# Side-chain swaps in a nanobody directed at a manganese transport regulator

The target is a manganese transport regulator from Thermoprotei.

Target sequence: MVRKRCEEYLEAIYGMIVSGENPGIRKLARVLGVKPSSVVEYLRKMCEQGYIIYEQGGKINLTARGFRIAQEICRRHKLIKDFLIEIGVPEEIAEKDACYIEHGIHEVTLAKLEEFLEKKFLRTK

Starting nanobody, numbered sequentially along the chain: QVQLQESGGGLVQAGGSLRLSCAASGNKIRWEFDGWYRQAPGKEREFVAAILNEKYKVYADSVKGRFTISRDNAKNTVYLQMNSLKPEDTAVYYCASISGIYWGQGTQVTVSS

Predicted structure:
Amino acid sequence: MVRKRCEEYLEAIYGMIVSGENPGIRKLARVLGVKPSSVVEYLRKMCEQGYIIYEQGGKINLTARGFRIAQEICRRHKLIKDFLIEIGVPEEIAEKDACYIEHGIHEVTLAKLEEFLEKKFLRTK
Amino acid sequence: QVQLQESGGGLVQAGGSLRLSCAASGNKIRWEFDGWYRQAPGKEREFVAAILNEKYKVYADSVKGRFTISRDNAKNTVYLQMNSLKPEDTAVYYCASISGIYWGQGTQVTVSS
Repeated sequence: MVRKRCEEYLEAIYGMIVSGENPGIRKLARVLGVKPSSVVEYLRKMCEQGYIIYEQGGKINLTARGFRIAQEICRRHKLIKDFLIEIGVPEEIAEKDACYIEHGIHEVTLAKLEEFLEKKFLRTK
Repeated sequence: QVQLQESGGGLVQAGGSLRLSCAASGNKIRWEFDGWYRQAPGKEREFVAAILNEKYKVYADSVKGRFTISRDNAKNTVYLQMNSLKPEDTAVYYCASISGIYWGQGTQVTVSS
């Protein structure tokens, strides 16, 4: 429950960092579809809980705990997207659907998707 | 596709140092984090460190201040400098790239008392 919202923030922060952007209050509000005041309040809670830290100049960075969660979400995203593409979903739609599914899918389902891809694709060692 | 090869593991006395290397070949997605994980016998694999660039490095609390991650872009290689090693650092160390989807085979690090 609380984890889903936290995951959405962590994924957004991670995505901005990976794309070469610095996460900021207004950018996060736009991407997450919420008011800037909501972002400020939620980031403060995330900082208290050890998911993020504020660095010099107001830069937002991930802690090891926050990074691990963001990385797991990215793993889920790729698994789901690869599965959707394999069954014939166009890449753009597979990307959008993976974004919807990655926060609500159960681990047993992900394990079965991974099994399917391993049998069919013969994953790179 | 990315292929990863670890090296630099070995046996070392407590308080000693080791430098692990992870050579990557193939296409890498720009701005992806490269990282190190470790797994001790009977334990789950745990995060050690990750680097995107010199601005964005992440360390597990258990290694902060003792381990340093770095990258040599010319050699397409990621390094993990491990100082002040403790017996609890004993594990197989794996490098990973692209959100942990690509893994190396692992290199054994053993720290004796």

All structures and binding outcomes here are computed predictions, and none comes from an experiment.

## Round 1: F33E and Y56H

F33E in CDR1 with Y56H in CDR2 is predicted to bind better than the starting design. The binder's Phe33 lies against target Tyr14, Ile17, Val18 and Phe67. Glu33 stays against both aromatic rings and adds hydrogen bonds to Tyr14 and Gln71, suggesting that this partly hydrophobic patch rewards a polar tip. Binder His56 keeps the tyrosine's contacts with target Ile17 and Lys59 but loses its bond to Asn22. Neither swap can be credited alone, and both enter the baseline.

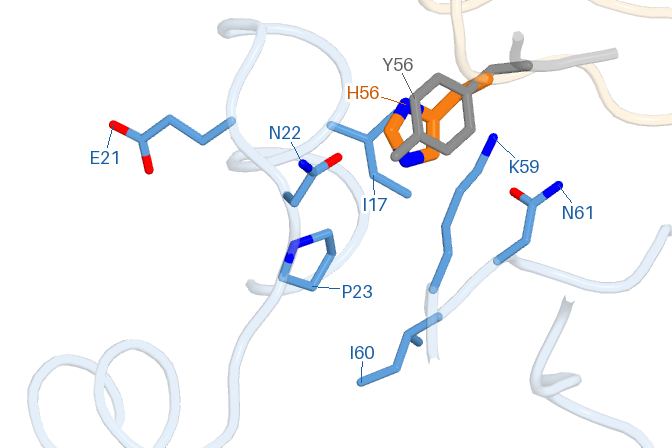
Y56H is shown near target Ile17, Asn22 and Lys59, with the old side chain gray, the new one orange and target residues blue. Each close-up shows one of several predicted models, with close polar atoms joined by dashes; only those that persist from model to model count as bonds in the text.

## Round 2: V58I and Y59N

With V58I and Y59N in CDR2, the modelled interface is likely equal to the baseline's. Binder Ile58 covers the same target residues as valine, Ala64 and Phe67, while position 59 only grazes Ala64 with either side chain. The unchanged contacts fit the outcome, and the baseline stands.

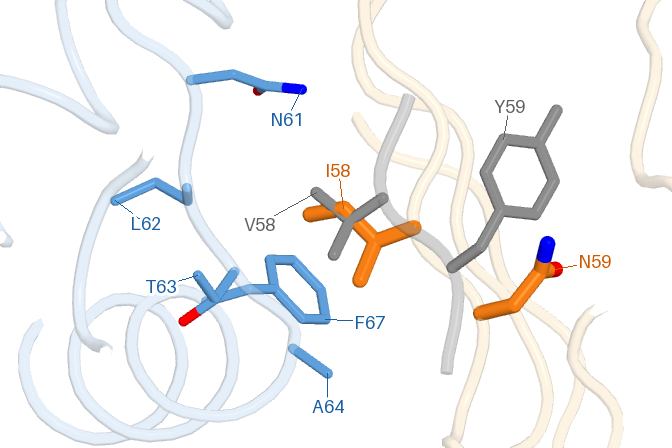
V58I and Y59N are shown beside target Leu62, Ala64 and Phe67.

## Round 3: N53W and I98W

N53W in CDR2 and I98W in CDR3 make essentially no difference to predicted complex formation. Binder position 53 trades a hydrogen bond to the target's Ile17 backbone for packing against Val18, Ser19 and Gly20. Binder Ile98 touches target Lys78, whereas Trp98 finds no lasting partner. Gains and losses may cancel, and neither swap is kept.

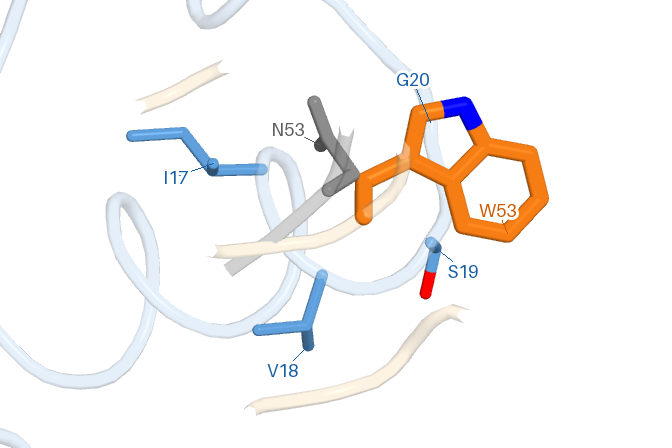
N53W is shown with target Ile17, Val18, Ser19 and Gly20.

## Round 4: H56Y and V58I

Through H56Y and V58I, the binder's predicted affinity rises. Binder His56 rests on target Ile17 and Lys59. The restored tyrosine settles differently from the starting one, lying against Ile17 and Asn61 and hydrogen-bonding to Asn61 and the Leu62 backbone. Binder Ile58 again meets target Ala64 and Phe67. The new bonds are a plausible source of the gain, although the swaps are not separated. Both join the baseline.

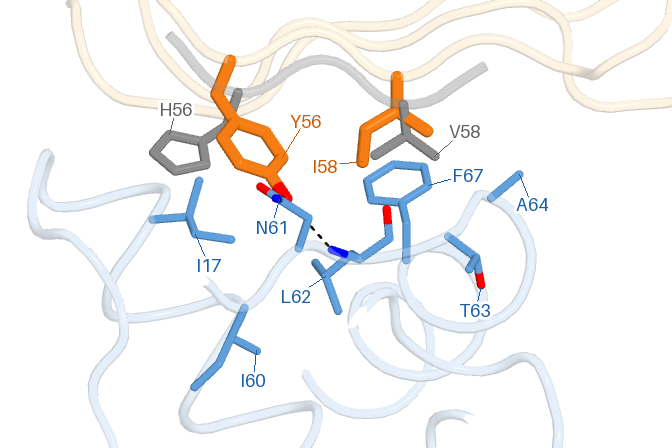
H56Y and V58I are shown with target Ile17, Asn61, Leu62, Ala64 and Phe67.

## Round 5: E33Q and Y56N

For E33Q with Y56N, the prediction is far weaker binding. Although similar to glutamate in size, the binder's neutral Gln33 holds no stable contact, giving up the bonds to target Tyr14 and Gln71. The short binder Asn56 still bonds to target Asn61 but no longer to the Leu62 backbone. Framework Tyr37 also loses a bond to target Arg68. With both polar anchors disturbed, the loss cannot be assigned to one. The baseline is retained.

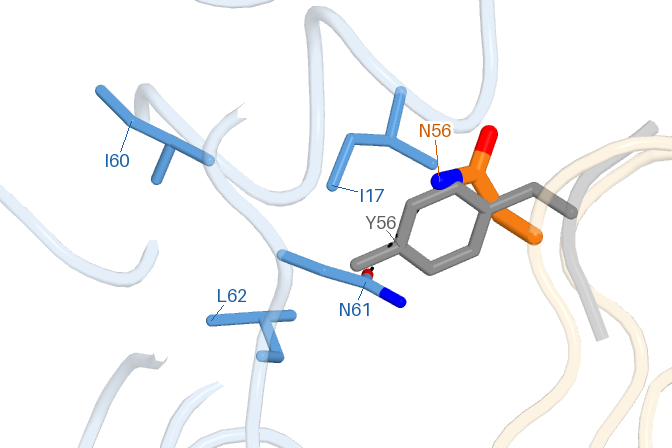
Y56N is shown next to target Ile17, Asn61 and Leu62.

## Round 6: E33S and L52M

E33S with L52M in CDR2 likely gives a much poorer interface than the baseline's. Binder Ser33 keeps the hydrogen bond to target Tyr14 but not to Gln71, perhaps because it is too short to bridge them. Binder Met52, like leucine, touches target Tyr14, Ile17 and Phe67, but exchanges Val18 for Leu62. The bond from binder Tyr37 to target Arg68 again disappears. Both swaps are dropped.

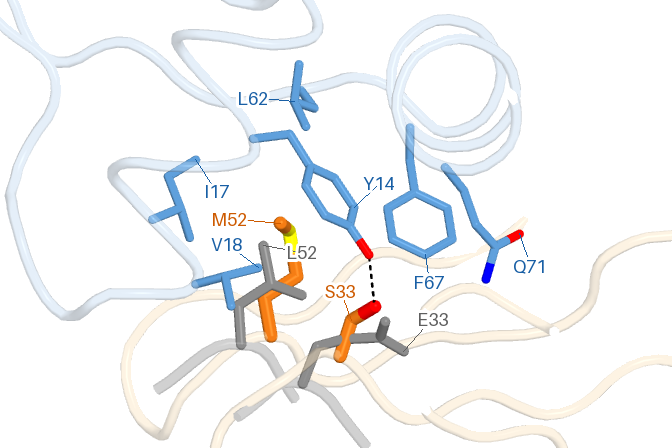
L52M and E33S are shown among target Tyr14, Ile17, Val18, Leu62, Phe67 and Gln71.

## Round 7: S99L

S99L in CDR3 brings a predicted gain in complex formation. Binder Ser99 hydrogen-bonds to target Tyr14 and Lys78. Leucine forgoes those bonds and nestles against Tyr14, Cys74, Arg75 and Lys78. Arginine and lysine have long aliphatic stems, so this helical surface can probably offer a nonpolar seat despite its charge. The gain belongs to this single swap, which enters the baseline.

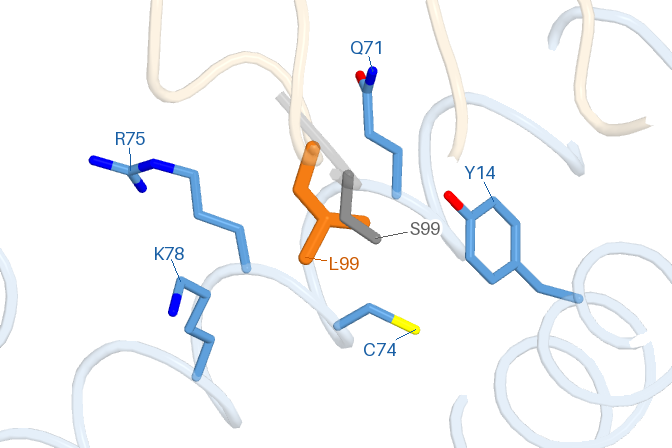
S99L is shown with target Tyr14, Cys74, Arg75 and Lys78.

## Round 8: Y56W

When the binder is modified by Y56W, its predicted affinity falls sharply. Binder Trp56 still lies against target Ile17 and Asn61, but the hydrogen bonds to Asn61 and the Leu62 backbone vanish, as does the one from binder Tyr37 to target Arg68. An aromatic ring alone seems insufficient: tyrosine's hydroxyl, its smaller size, or both may matter. The baseline keeps Tyr56.

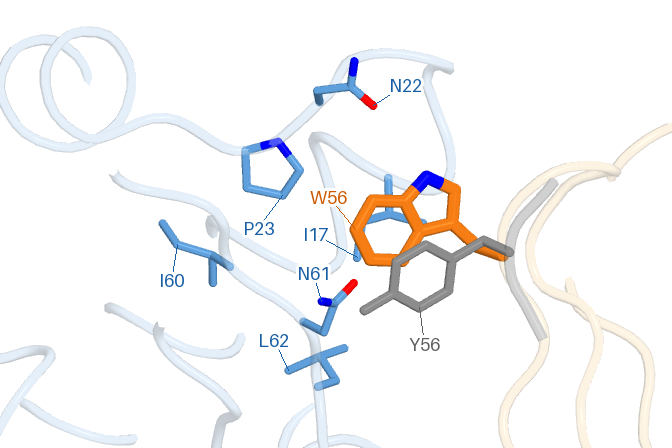
Y56W is shown near target Ile17, Asn61 and Leu62.

## Round 9: E33Y and L52Y

E33Y with L52Y is predicted to bind far worse. In the baseline, binder Glu33 and Leu52 share the target surface around Tyr14 and Phe67. Two tyrosines might crowd it, but the variant has no reliably modelled placement, so contacts cannot confirm this. Neither swap is kept.

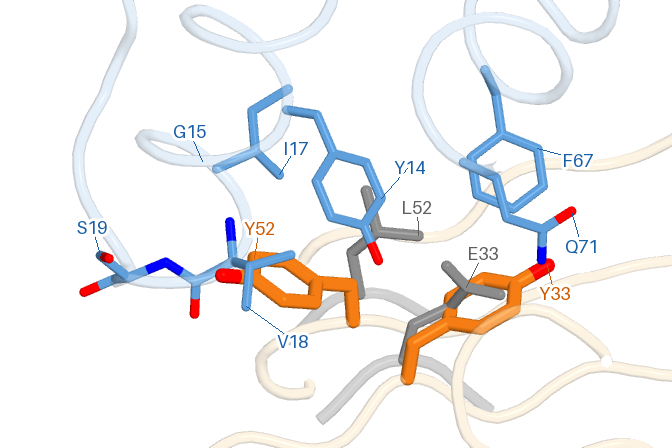
L52Y and E33Y are shown near target Tyr14, Val18, Phe67 and Gln71, with the variant laid onto the earlier design's pose.

## Round 10: L52V and Y56M

With L52V and Y56M, the modelled interface is likely worse than the baseline's. The shorter binder Val52 keeps target Tyr14, Ile17 and Val18 but loses Phe67. Binder Met56 lies along target Ile17, Asn61 and Leu62 without tyrosine's hydrogen bonds. Binder Tyr37 and Leu99 also lose their links to target Arg68 and Lys78, respectively. Either swap could contribute, and the baseline stands.

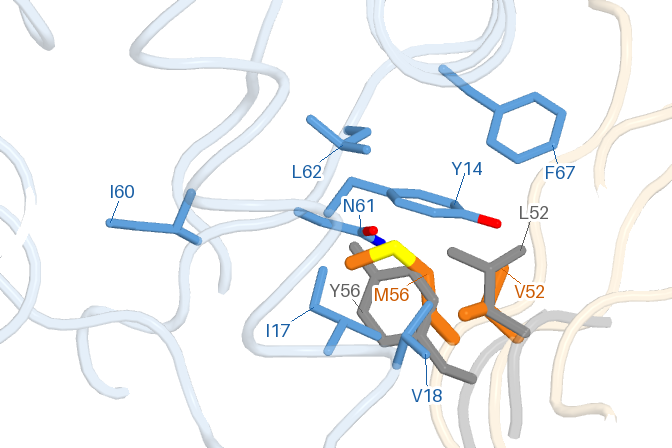
L52V and Y56M are shown with target Tyr14, Ile17, Val18, Asn61, Leu62 and Phe67.

## Round 11: I58R

I58R causes a large predicted loss in complex formation. Binder Ile58 sits on target Ala64 and Phe67, a nonpolar spot that probably suits a long, charged side chain poorly, particularly with target Arg68 nearby. This remains an inference because the variant's binding position is uncertain. Ile58 stays.

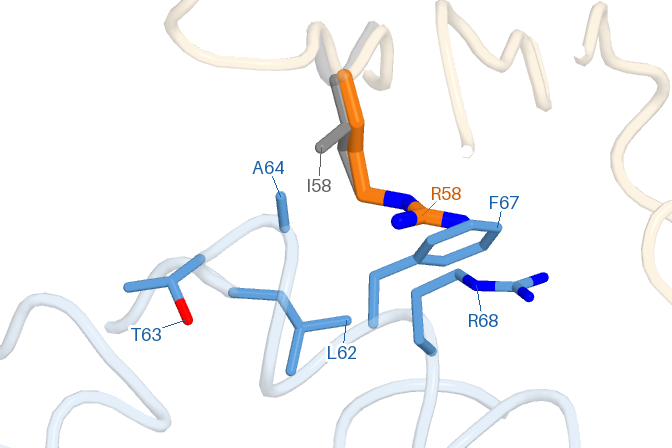
I58R is shown near target Ala64, Phe67 and Arg68, with the variant laid onto the earlier design's pose.

## Round 12: A50M and L99T

Through A50M in CDR2 and L99T, predicted affinity drops steeply. In the baseline, the binder's small Ala50 meets target Phe67, and Leu99 spans target Tyr14, Cys74, Arg75 and Lys78. Methionine may overfill the first site and threonine underfill the second, but no trustworthy complex emerges to test either idea. Both swaps are discarded.

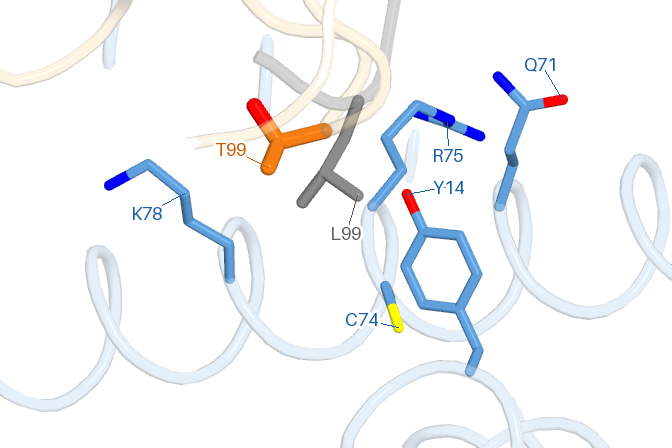
L99T is shown with target Tyr14, Cys74, Arg75 and Lys78.

## Round 13: E33Q and A50F

For E33Q with A50F, the prediction is much weaker binding. The pair removes the charge of binder Glu33, the partner of target Tyr14 and Gln71, and puts a bulky ring where alanine meets target Phe67. Both changes could be disruptive, but the modelled arrangement is too uncertain to apportion the loss. The baseline is unchanged.

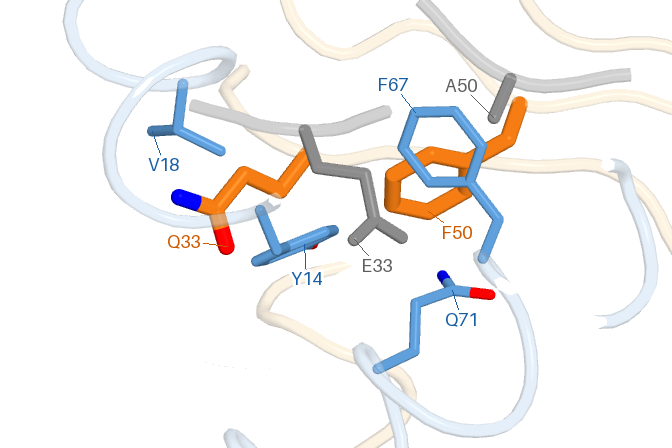
E33Q and A50F are shown near target Tyr14, Val18, Phe67 and Gln71.

## Round 14: G100L and I101F

G100L and I101F in CDR3 likely give a better interface than the baseline's. Binder Gly100 hardly reaches target Gln71, whereas leucine rests against it. Binder Phe101 keeps isoleucine's contacts with target Arg75 and Lys78 and extends to Leu79. The backbones of binder Leu99 and Leu100 now hydrogen-bond to Arg75, and binder Ile58 picks up target Leu62. Fuller coverage of the helix plausibly explains the gain, and the pair is carried forward together.

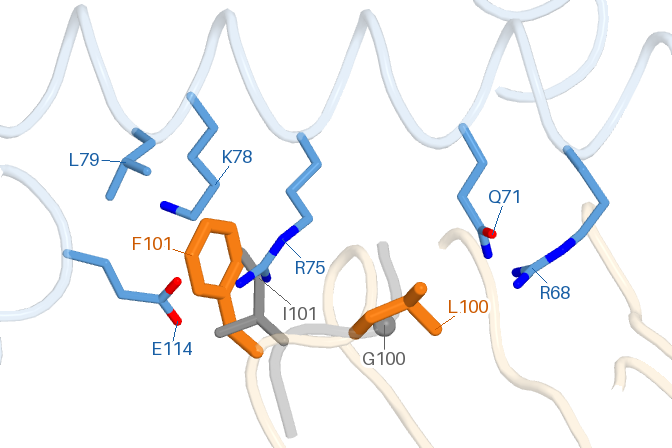
I101F and G100L are shown along target Gln71, Arg75, Lys78 and Leu79.

## Round 15: E32K

E32K in CDR1 leaves predicted complex formation about the same. Binder Glu32 leans on target Val18, which lysine only brushes. Binder Asn53 gains contact with Val18 while losing its bond to the target's Ile17 backbone. Tolerance of a charge reversal suggests that position 32 is peripheral. The baseline keeps Glu32.

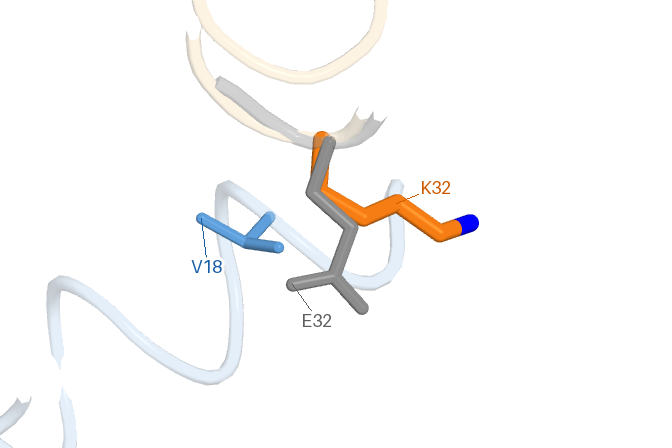
E32K is shown beside target Val18.

## Round 16: N53G and K55D

With N53G and K55D in CDR2, predicted affinity holds steady. Binder Gly53 lacks asparagine's bond to the target's Ile17 backbone, and position 55 has no persistent partner as lysine or aspartate. As in rounds 3 and 15, that bond appears dispensable. The baseline stands.

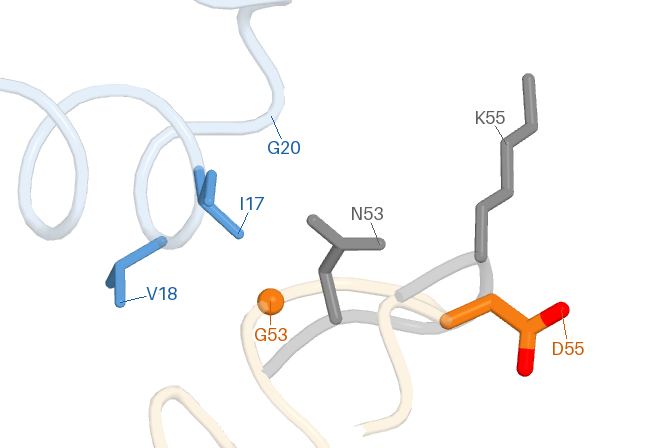
N53G and K55D are shown near target Ile17, Val18 and Gly20.

## Best design and what the predictions favor

The best design comes from round 14 and carries F33E, V58I, S99L, G100L and I101F. Its interface is confidently modelled, and it is predicted to bind far better than the start.

Final sequence: QVQLQESGGGLVQAGGSLRLSCAASGNKIRWEEDGWYRQAPGKEREFVAAILNEKYKIYADSVKGRFTISRDNAKNTVYLQMNSLKPEDTAVYYCASILLFYWGQGTQVTVSS

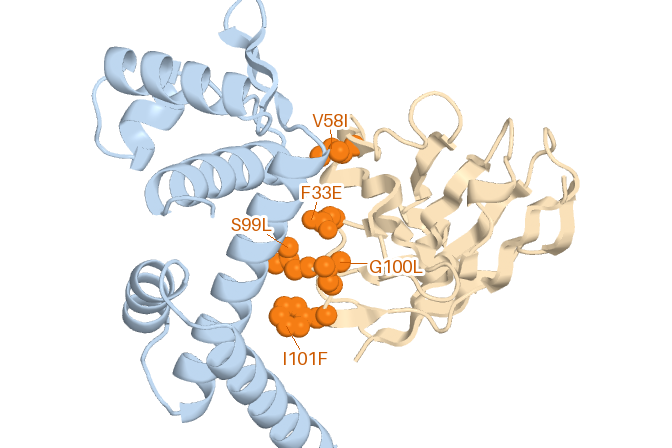
The final complex is shown with the target pale blue, the binder pale orange and side chains that differ from the start as orange spheres.

The predictions favor a nonpolar core flanked by hydrogen bonds. The binder's Phe47, Ala50, Leu52 and Ile58 surround target Phe67, with small or medium aliphatic side chains favored at the last three positions. Binder Glu33 bridges target Tyr14 and Gln71, Tyr56 bonds to target Asn61 and the Leu62 backbone, and Tyr37 bonds to target Arg68 and Gln71. In CDR3, hydrophobic Leu99, Leu100 and Phe101 cover the target helix from Gln71 to Leu79.

Binder positions 32, 53, 55 and 59 appear tolerant. The predictions argue most directly against tryptophan at 56 and arginine at 58. On evidence from paired swaps only, they also disfavor replacing Glu33 or Leu52 and adding bulk at 50.